A phenylalanine stands in a loop of tRNA 5-methylaminomethyl-2-thiouridine synthase, just ahead of three consecutive aspartates. That loop, a helix carrying both positive and negative charges, and some neighbouring strand residues made up the site for a nanobody binder.

Target sequence: MPRYFFHIDNHKPFRDDDGEELPDDNAAWREALRTLRTLESNLDPGQHWRLSVRGPRGPLFDITVDTARLG

Starting nanobody: QVQLVESGGGLVQPGGSLRLSCAASGFTSSNRAMGWFRQDPGKEREFVAALLWNGVPIAYADSVKGRFTISRDNAKNTLYLQMNNPKPEDTAVYYCARAQRKLSLYDEEDVGYWGQGTQVTVSS

Here is the predicted structure of the unmutated complex.
């Protein structure tokens, strides 16, 4: 199976040195979405974080979240 | 071999505090999300809190926000749940959990390894 790496870049960078074997790119995207769901309850205004997924051929997916209070 | 061992459970009064510990051993990597779930008798386990292996909290259940704090001591490979101002409805068996995938830890299907559980009882 292809190996995918998941990195989070927010207040304290998280780098995935081990990776995870997943069937295909769609599985890696679904794992990224599950991570987003896990993070949802801890989001406050004024935050920035980025989830990066790397596959066998390099960078594959990127999710960025920016929150702000405007009033 | 691979183990999650909870400790620190017991009886606590409302408004008091209690700290649960989870010692992790036998894992070849420390780069998985870890967290706490809890279970009343006859019910499914419910999510309580989770953090990334680098110590950043990533989620709390609405029912515990502002009262419970999840943390980690990397040197001791130990996960903590600080329970401040516990309520009778927090009475449950508390389980340490480690994600089967790197970063996802929201419901039971995300869990790769469970501890044996530790009972917390909040007197009324």

Numbering runs sequentially along each chain, not by an antibody scheme. All structures and outcomes here were computed, so predictions rather than experiments decided each comparison.

At the start, the binder's CDR1 reached the target's Asp18, its CDR2 lay against hydrophobic side chains including Phe14, and its CDR3 spanned the acidic loop and the helix. Each round changed the running best and was compared with it.

## Round 1: All three loops

The N31H, N54W, P57L and K102Q form of the binder was predicted to grip the target about as tightly as the start. His31 gave up a hydrogen bond to the target's Asp18, and neutral Gln102 lost lysine's salt bridges to Asp16 and Asp18. In a shifted pose, the binder's Trp54 met the target's Phe14, and Leu57 settled against Thr38, Leu39, Asn42 and Trp49. New packing may have offset the polar losses. The starting design remained the running best.

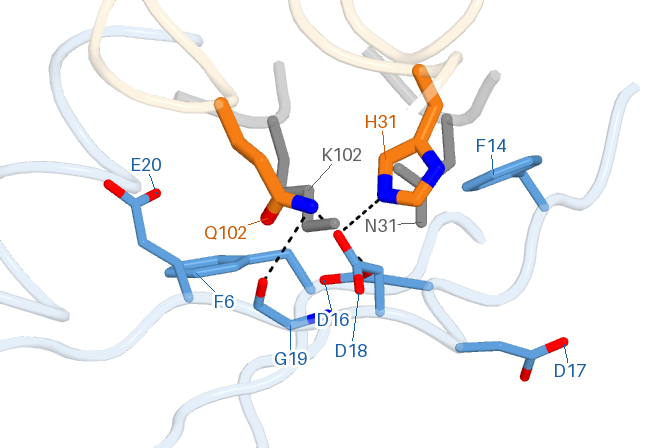
K102Q and N31H near the target's Phe14 and Asp16 to Glu20, with old side chains gray, new ones orange and target residues blue. Only one of the repeated predictions is pictured each time, with dashes for its possible hydrogen bonds; the discussion ignores those that don't recur across predictions.

## Round 2: Positions 53 and 110

After W53H and D110Y, the binder was expected to bind more loosely. Its Trp53 had rested on the target's Phe14, and its Asp110 had formed salt bridges with Arg34 and Arg37, which tyrosine cannot do. No reliable pose emerged, so neither change could be blamed individually. Both were dropped.

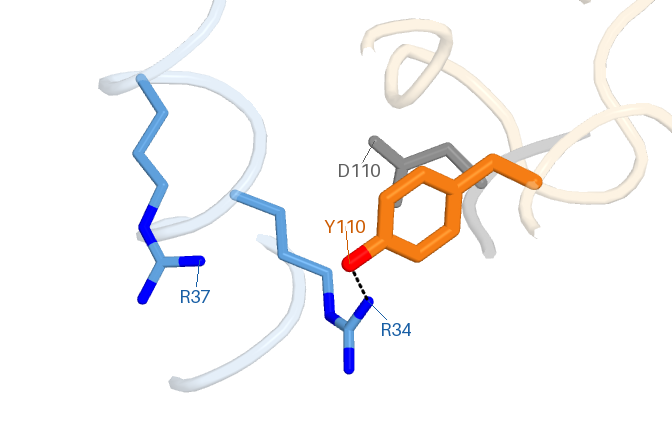
D110Y beside the target's Arg34 and Arg37.

## Round 3: Positions 58 and 104

With I58L and S104A, predicted binding stayed put. The binder's Leu58 covered the target's Thr38 and Leu39 as isoleucine had. Ala104 still touched Arg34 but lost serine's hydrogen bonds to Glu31 and the Thr35 backbone, suggesting that those bonds brought little net benefit. The running best was unchanged.

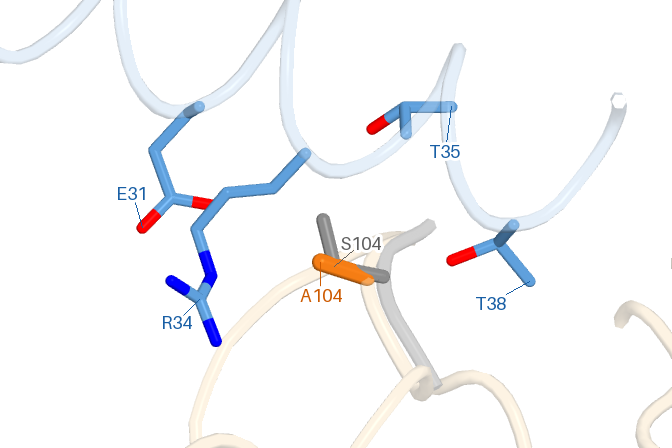
S104A among the target's Glu31, Arg34, Thr35 and Thr38.

## Round 4: Position 58

The I58L form was predicted to hold the target about as firmly as the running best. Leucine kept the contacts with the target's Thr38 and Leu39 and also reached Trp49. This patch seemed to accept either hydrophobic isomer, and the change was not kept.

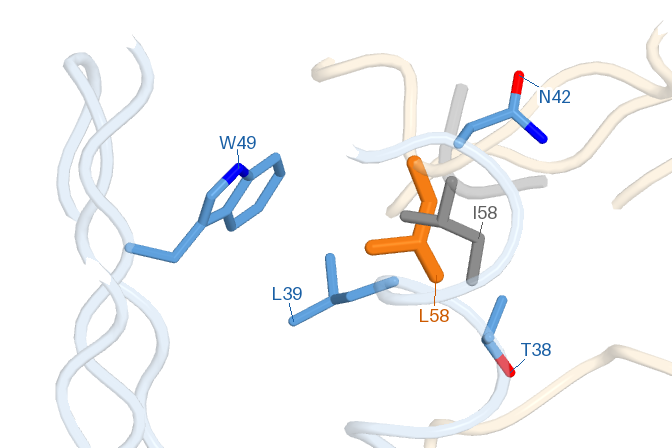
I58L near the target's Thr38, Leu39, Asn42 and Trp49.

## Round 5: CDR2 and CDR3

After V56T, I58L, R101Y and S104A, the binder was expected to bind tighter, and it became the running best. The changes at 58 and 104 had been neutral together, which pointed toward the other two or the combination.

The binder's Arg101 had formed salt bridges with the target's Glu20 and Glu31, but also sat close to the positive Arg34. Tyr101 lay against both Glu31 and Arg34, plausibly relieving that repulsion while covering their side chains. Thr56 only grazed the target's Lys12, where valine had packed.

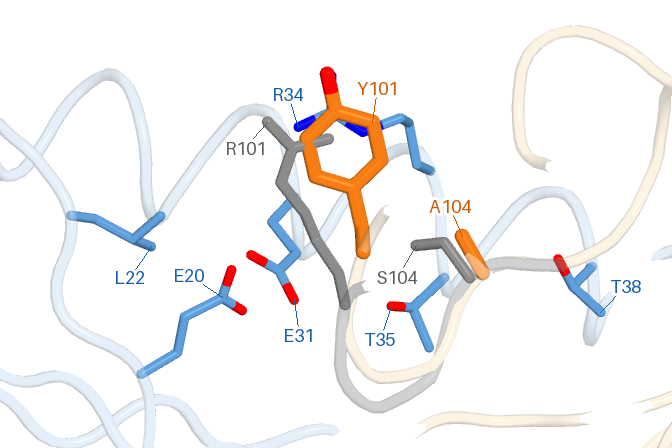
R101Y and S104A near the target's Glu20, Glu31, Arg34 and Thr35.

## Round 6: Positions 101 and 104

With Y101D and A104E, predicted binding fell sharply, and the pair was discarded. The binder's Tyr101 and Ala104 had both touched the target's Arg34, so acids might seem suitable, but the target's Glu31 was also close. Repulsion or lost packing could explain the result, though there was no dependable pose to check.

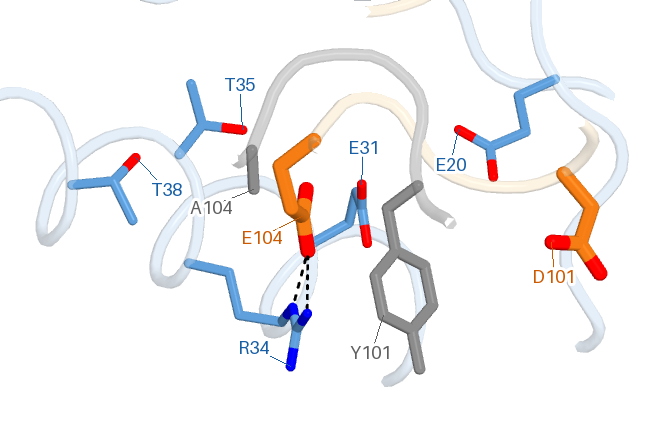
A104E and Y101D near the target's Glu20, Glu31 and Arg34.

## Round 7: Positions 54, 56 and 104

The N54Q, T56R and A104R form was predicted to grip less tightly and was set aside. The binder's Asn54 had lain against the target's Phe14, while positions 56 and 104 faced Lys12 and Arg34. Both new arginines may therefore have met like charges, although the modelled placement was too uncertain to tell.

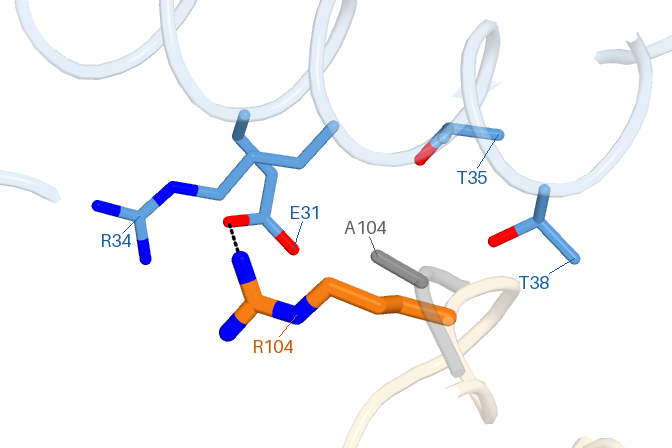
A104R near the target's Glu31, Arg34, Thr35 and Thr38.

## Round 8: CDR1 and CDR3

After A33P, K102R, A104L and D107G, the binder was expected to bind more loosely, and none was kept. Its Ala33 had made no lasting contact, but Lys102 had engaged the target's acidic loop, Ala104 had touched Arg34, and Asp107 had paired with Arg37. Glycine removed that last charge and leucine added bulk, but without a trustworthy pose the causes could not be separated.

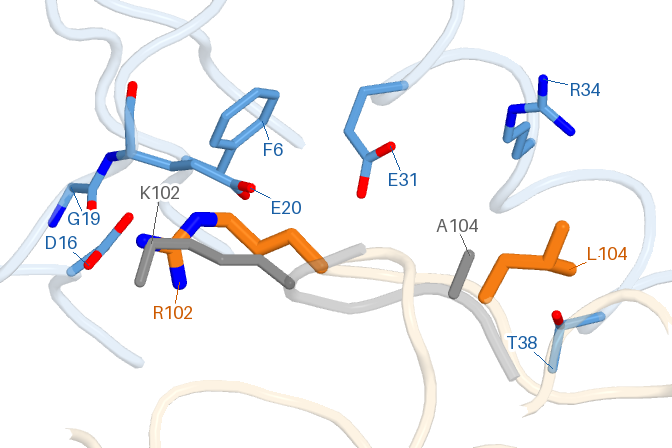
K102R and A104L near the target's Phe6, Asp16, Glu20 and Arg34.

## Round 9: Positions 53 and 106

With W53S and Y106S, predicted binding went up, giving a new running best. The binder's Ser53 scarcely reached the target's Phe14, and Ser106 kept only Thr38 of tyrosine's contacts with Arg37, Thr38 and Ser41.

Elsewhere, the binder's Asn31 gained contact with the target's Phe14, Arg32 formed a salt bridge with Glu20, and the Asn54 backbone hydrogen-bonded to Lys12. Removing two large rings may have let the loops seat better, though neither change was tested alone.

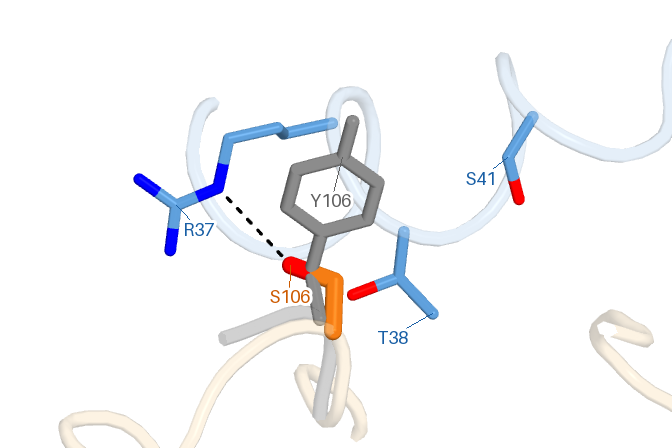
Y106S beside the target's Arg37, Thr38 and Ser41.

## Round 10: Positions 32 and 106

The R32Y and S106T form was predicted to grip far less tightly and was rejected. Tyrosine could not keep the salt bridge from the binder's Arg32 to the target's Glu20, and threonine added a methyl group where Ser106 had met Thr38. No credible pose showed which mattered.

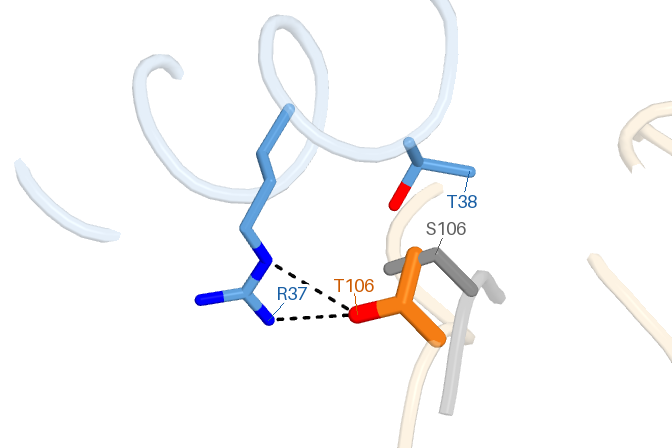
S106T beside the target's Arg37 and Thr38.

## Round 11: Positions 53, 101 and 104

After S53W, Y101R and A104L, the binder was expected to bind much more loosely, so the running best stood. These changes restored bulk near the target's Phe14, returned a positive charge near Arg34, and enlarged the alanine touching that same arginine. Crowding and repulsion were both possible, but the complex could not be modelled reliably.

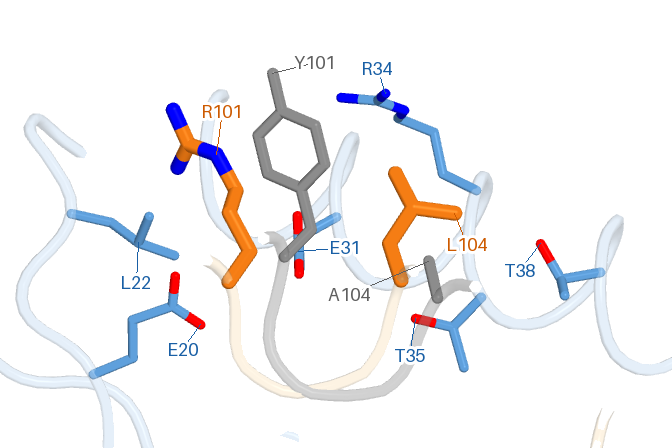
Y101R and A104L near the target's Glu20, Glu31, Arg34 and Thr35.

## Round 12: Positions 59, 101 and 102

With A59Y, Y101T and K102N, predicted binding dropped steeply, and all three were discarded. The binder's Ala59 had touched the target's Asn42, and Tyr101 had covered Glu31 and Arg34. Lys102 had lain against Phe6 while pairing with Asp16, and asparagine has neither its reach nor its charge. The pose was unresolved, leaving each contribution unknown.

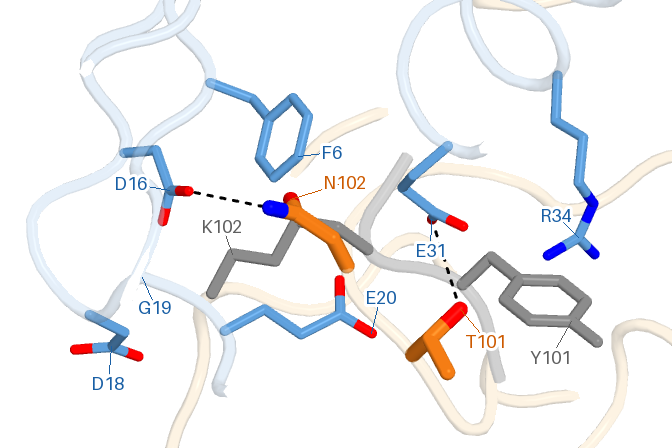
K102N and Y101T near the target's Phe6, Asp16, Glu31 and Arg34.

## Round 13: Positions 59, 104 and 106

The A59L, A104Y and S106G form was predicted to hold far more weakly and was not kept. Larger residues replaced alanines facing the target's Asn42 and Arg34, while glycine removed the side chain touching Thr38. Again no convincing pose appeared. Every enlargement at the binder's position 104 had now accompanied a loss, suggesting limited room, though always alongside other changes.

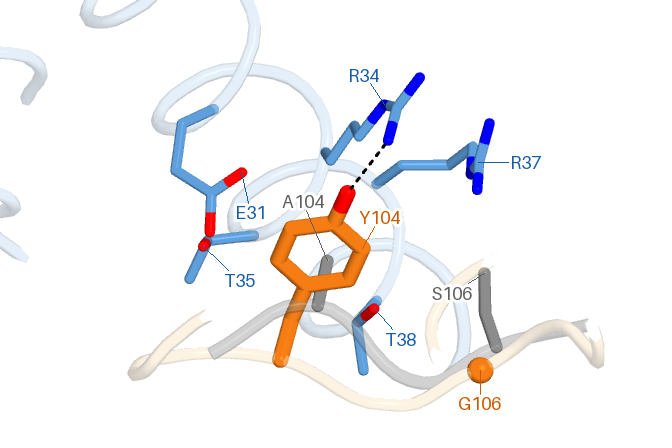
A104Y and S106G near the target's Arg34, Thr35, Arg37 and Thr38.

## Round 14: Position 57

After P57I, the binder was expected to bind tighter, and it became the running best. Proline had made no persistent contact, and Ile57 only brushed the target's Trp49, but the binder's neighbouring Thr56 now packed against that ring. Replacing proline may have freed the CDR2 backbone, so that the benefit arrived through the residue next door.

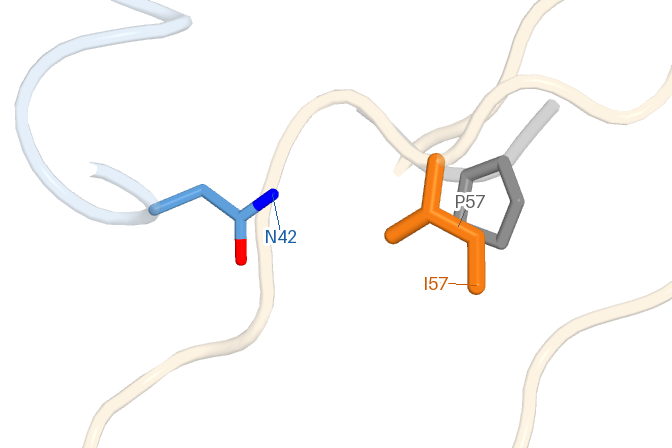
P57I near the target's Asn42.

## Round 15: Position 57 and CDR3

With I57P, Y101R, K102R and A104S, predicted binding went far down, and the running best was retained. The binder's Arg101 regained salt bridges to the target's Glu20 and Glu31 but lacked tyrosine's packing on Arg34. Arg102 still paired with Asp16, yet lost lysine's hydrogen bond to the Gly19 backbone, and Leu103 lost contact with Phe6. Ser104 touched Arg34 as alanine had. Added salt bridges apparently could not offset these losses and the return of proline.

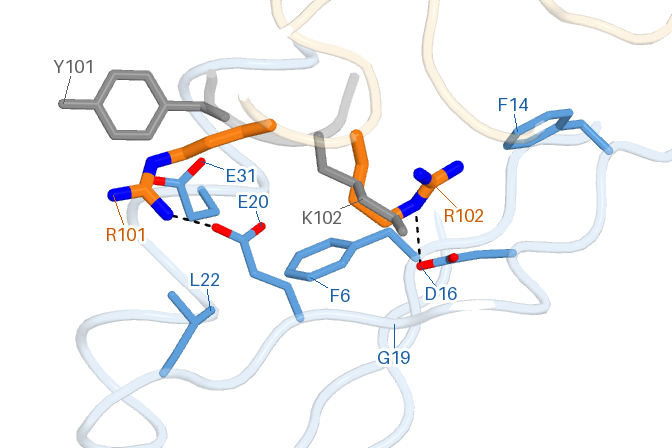
K102R and Y101R near the target's Phe6, Asp16, Gly19, Glu20 and Glu31.

## Round 16: Position 106

The S106E form was predicted to grip less tightly and was dropped. Glutamate traded serine's contact with the target's Thr38 for a salt bridge with Arg37. An exposed ion pair competes with water and restricts flexible side chains, so it may have been worth less than a small residue's close fit.

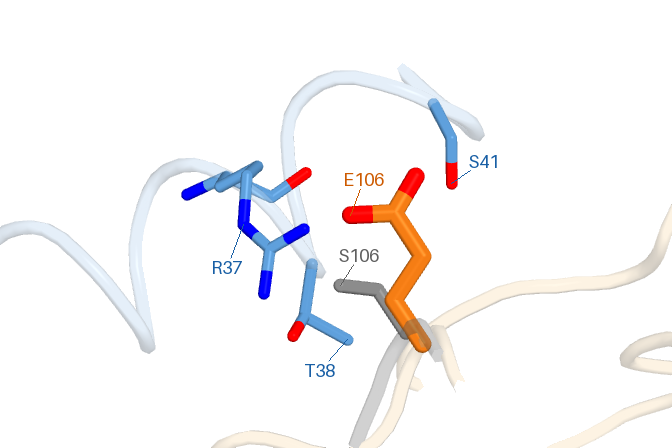
S106E beside the target's Arg37, Thr38 and Ser41.

## Round 17: CDR1 and CDR2

After N31D, L52I, S53K and G55R, the binder was expected to bind more loosely, and none was carried forward. Its Lys53 gained a salt bridge to the target's Asp17, but Asp31 placed a negative charge near Asp18 and lost asparagine's packing on Phe14. Ile52 lost leucine's contact with Ile8, and Arg55 found no stable partner. The binder's Asn54 also let go of the target's Lys12, Pro13 and Phe14. Together these costs probably outweighed the gains.

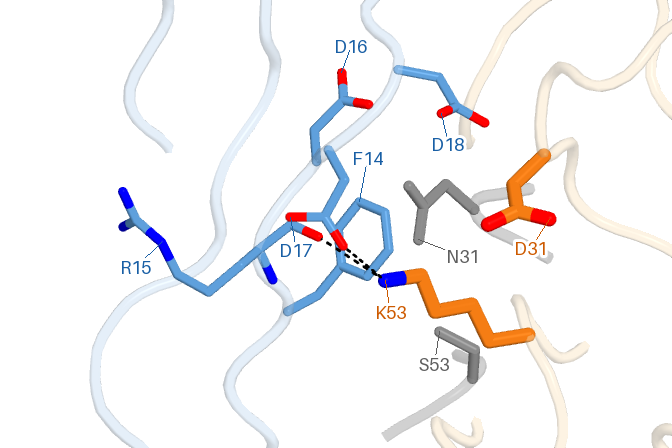
N31D and S53K near the target's Phe14, Arg15, Asp17 and Asp18.

## Round 18: Positions 30, 32 and 99

With S30N, R32Y and A99S, predicted binding rose, making this the running best. The binder's positions 30 and 99 had no regular contact before or after. Arg32 had by now been only skimming the target's Glu20, and Tyr32 lightly touched Gly19 and Glu20.

The gains lay elsewhere: the binder's Asn31 hydrogen-bonded to the target's Asp17, Lys102 packed against Glu20, and Leu103 against Thr35. This suggested an indirect adjustment of the loops. R32Y had also appeared in round 10, so its effect may depend on the surrounding sequence.

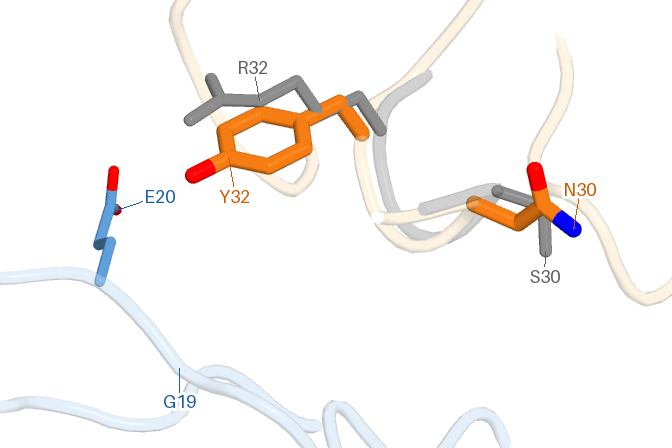
R32Y and S30N near the target's Gly19 and Glu20.

## The resulting design

The round 18 design was the best overall, with a confidently modelled interface and much stronger predicted binding than the start. It carried S30N, R32Y, W53S, V56T, P57I, I58L, A99S, R101Y, S104A and Y106S.

Final nanobody: QVQLVESGGGLVQPGGSLRLSCAASGFTSNNYAMGWFRQDPGKEREFVAALLSNGTILAYADSVKGRFTISRDNAKNTLYLQMNNPKPEDTAVYYCARSQYKLALSDEEDVGYWGQGTQVTVSS

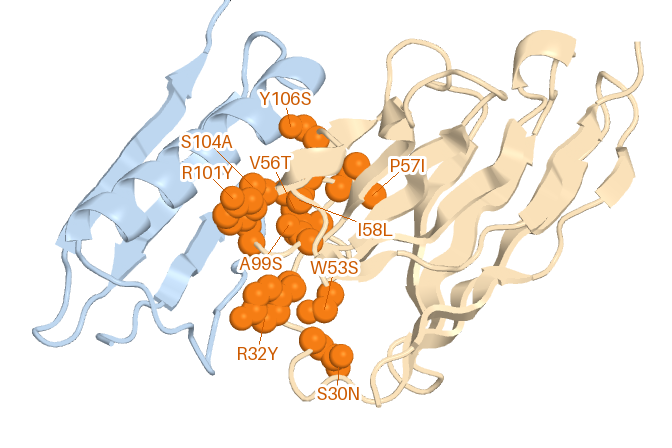
The whole final complex, with the target pale blue, the binder pale orange and side chains that differ from the start as orange spheres.

## What this target wants

The predictions favored an interface centred on the binder's positions 101 to 104: an uncharged aromatic at 101 across the target's Glu31 and Arg34, lysine at 102 reaching Asp16, Asp18 and the Gly19 backbone, and a small residue at 104. The binder's Leu103, never varied, supplied hydrophobic contact with Phe6, Ile8, Phe14 and Thr35.

Around that centre, they favored neutral hydrogen-bonding residues at the binder's 29 and 31 for the target's aspartates, with Leu52 and Asn54 against Phe14. The binder's Thr56 met Trp49, isoleucine was preferred to proline at 57, and either leucine or isoleucine suited 58. Small side chains at 53, 59 and 106 featured in the best design, as did Asp110 paired with the target's Arg34.

The predictions disfavored bulk at the binder's 104, charge at 101, an acid at 31 and glutamate at 106, although only the last was tested alone. On this mixed-charge surface, close fit generally fared better in the models than an extra salt bridge.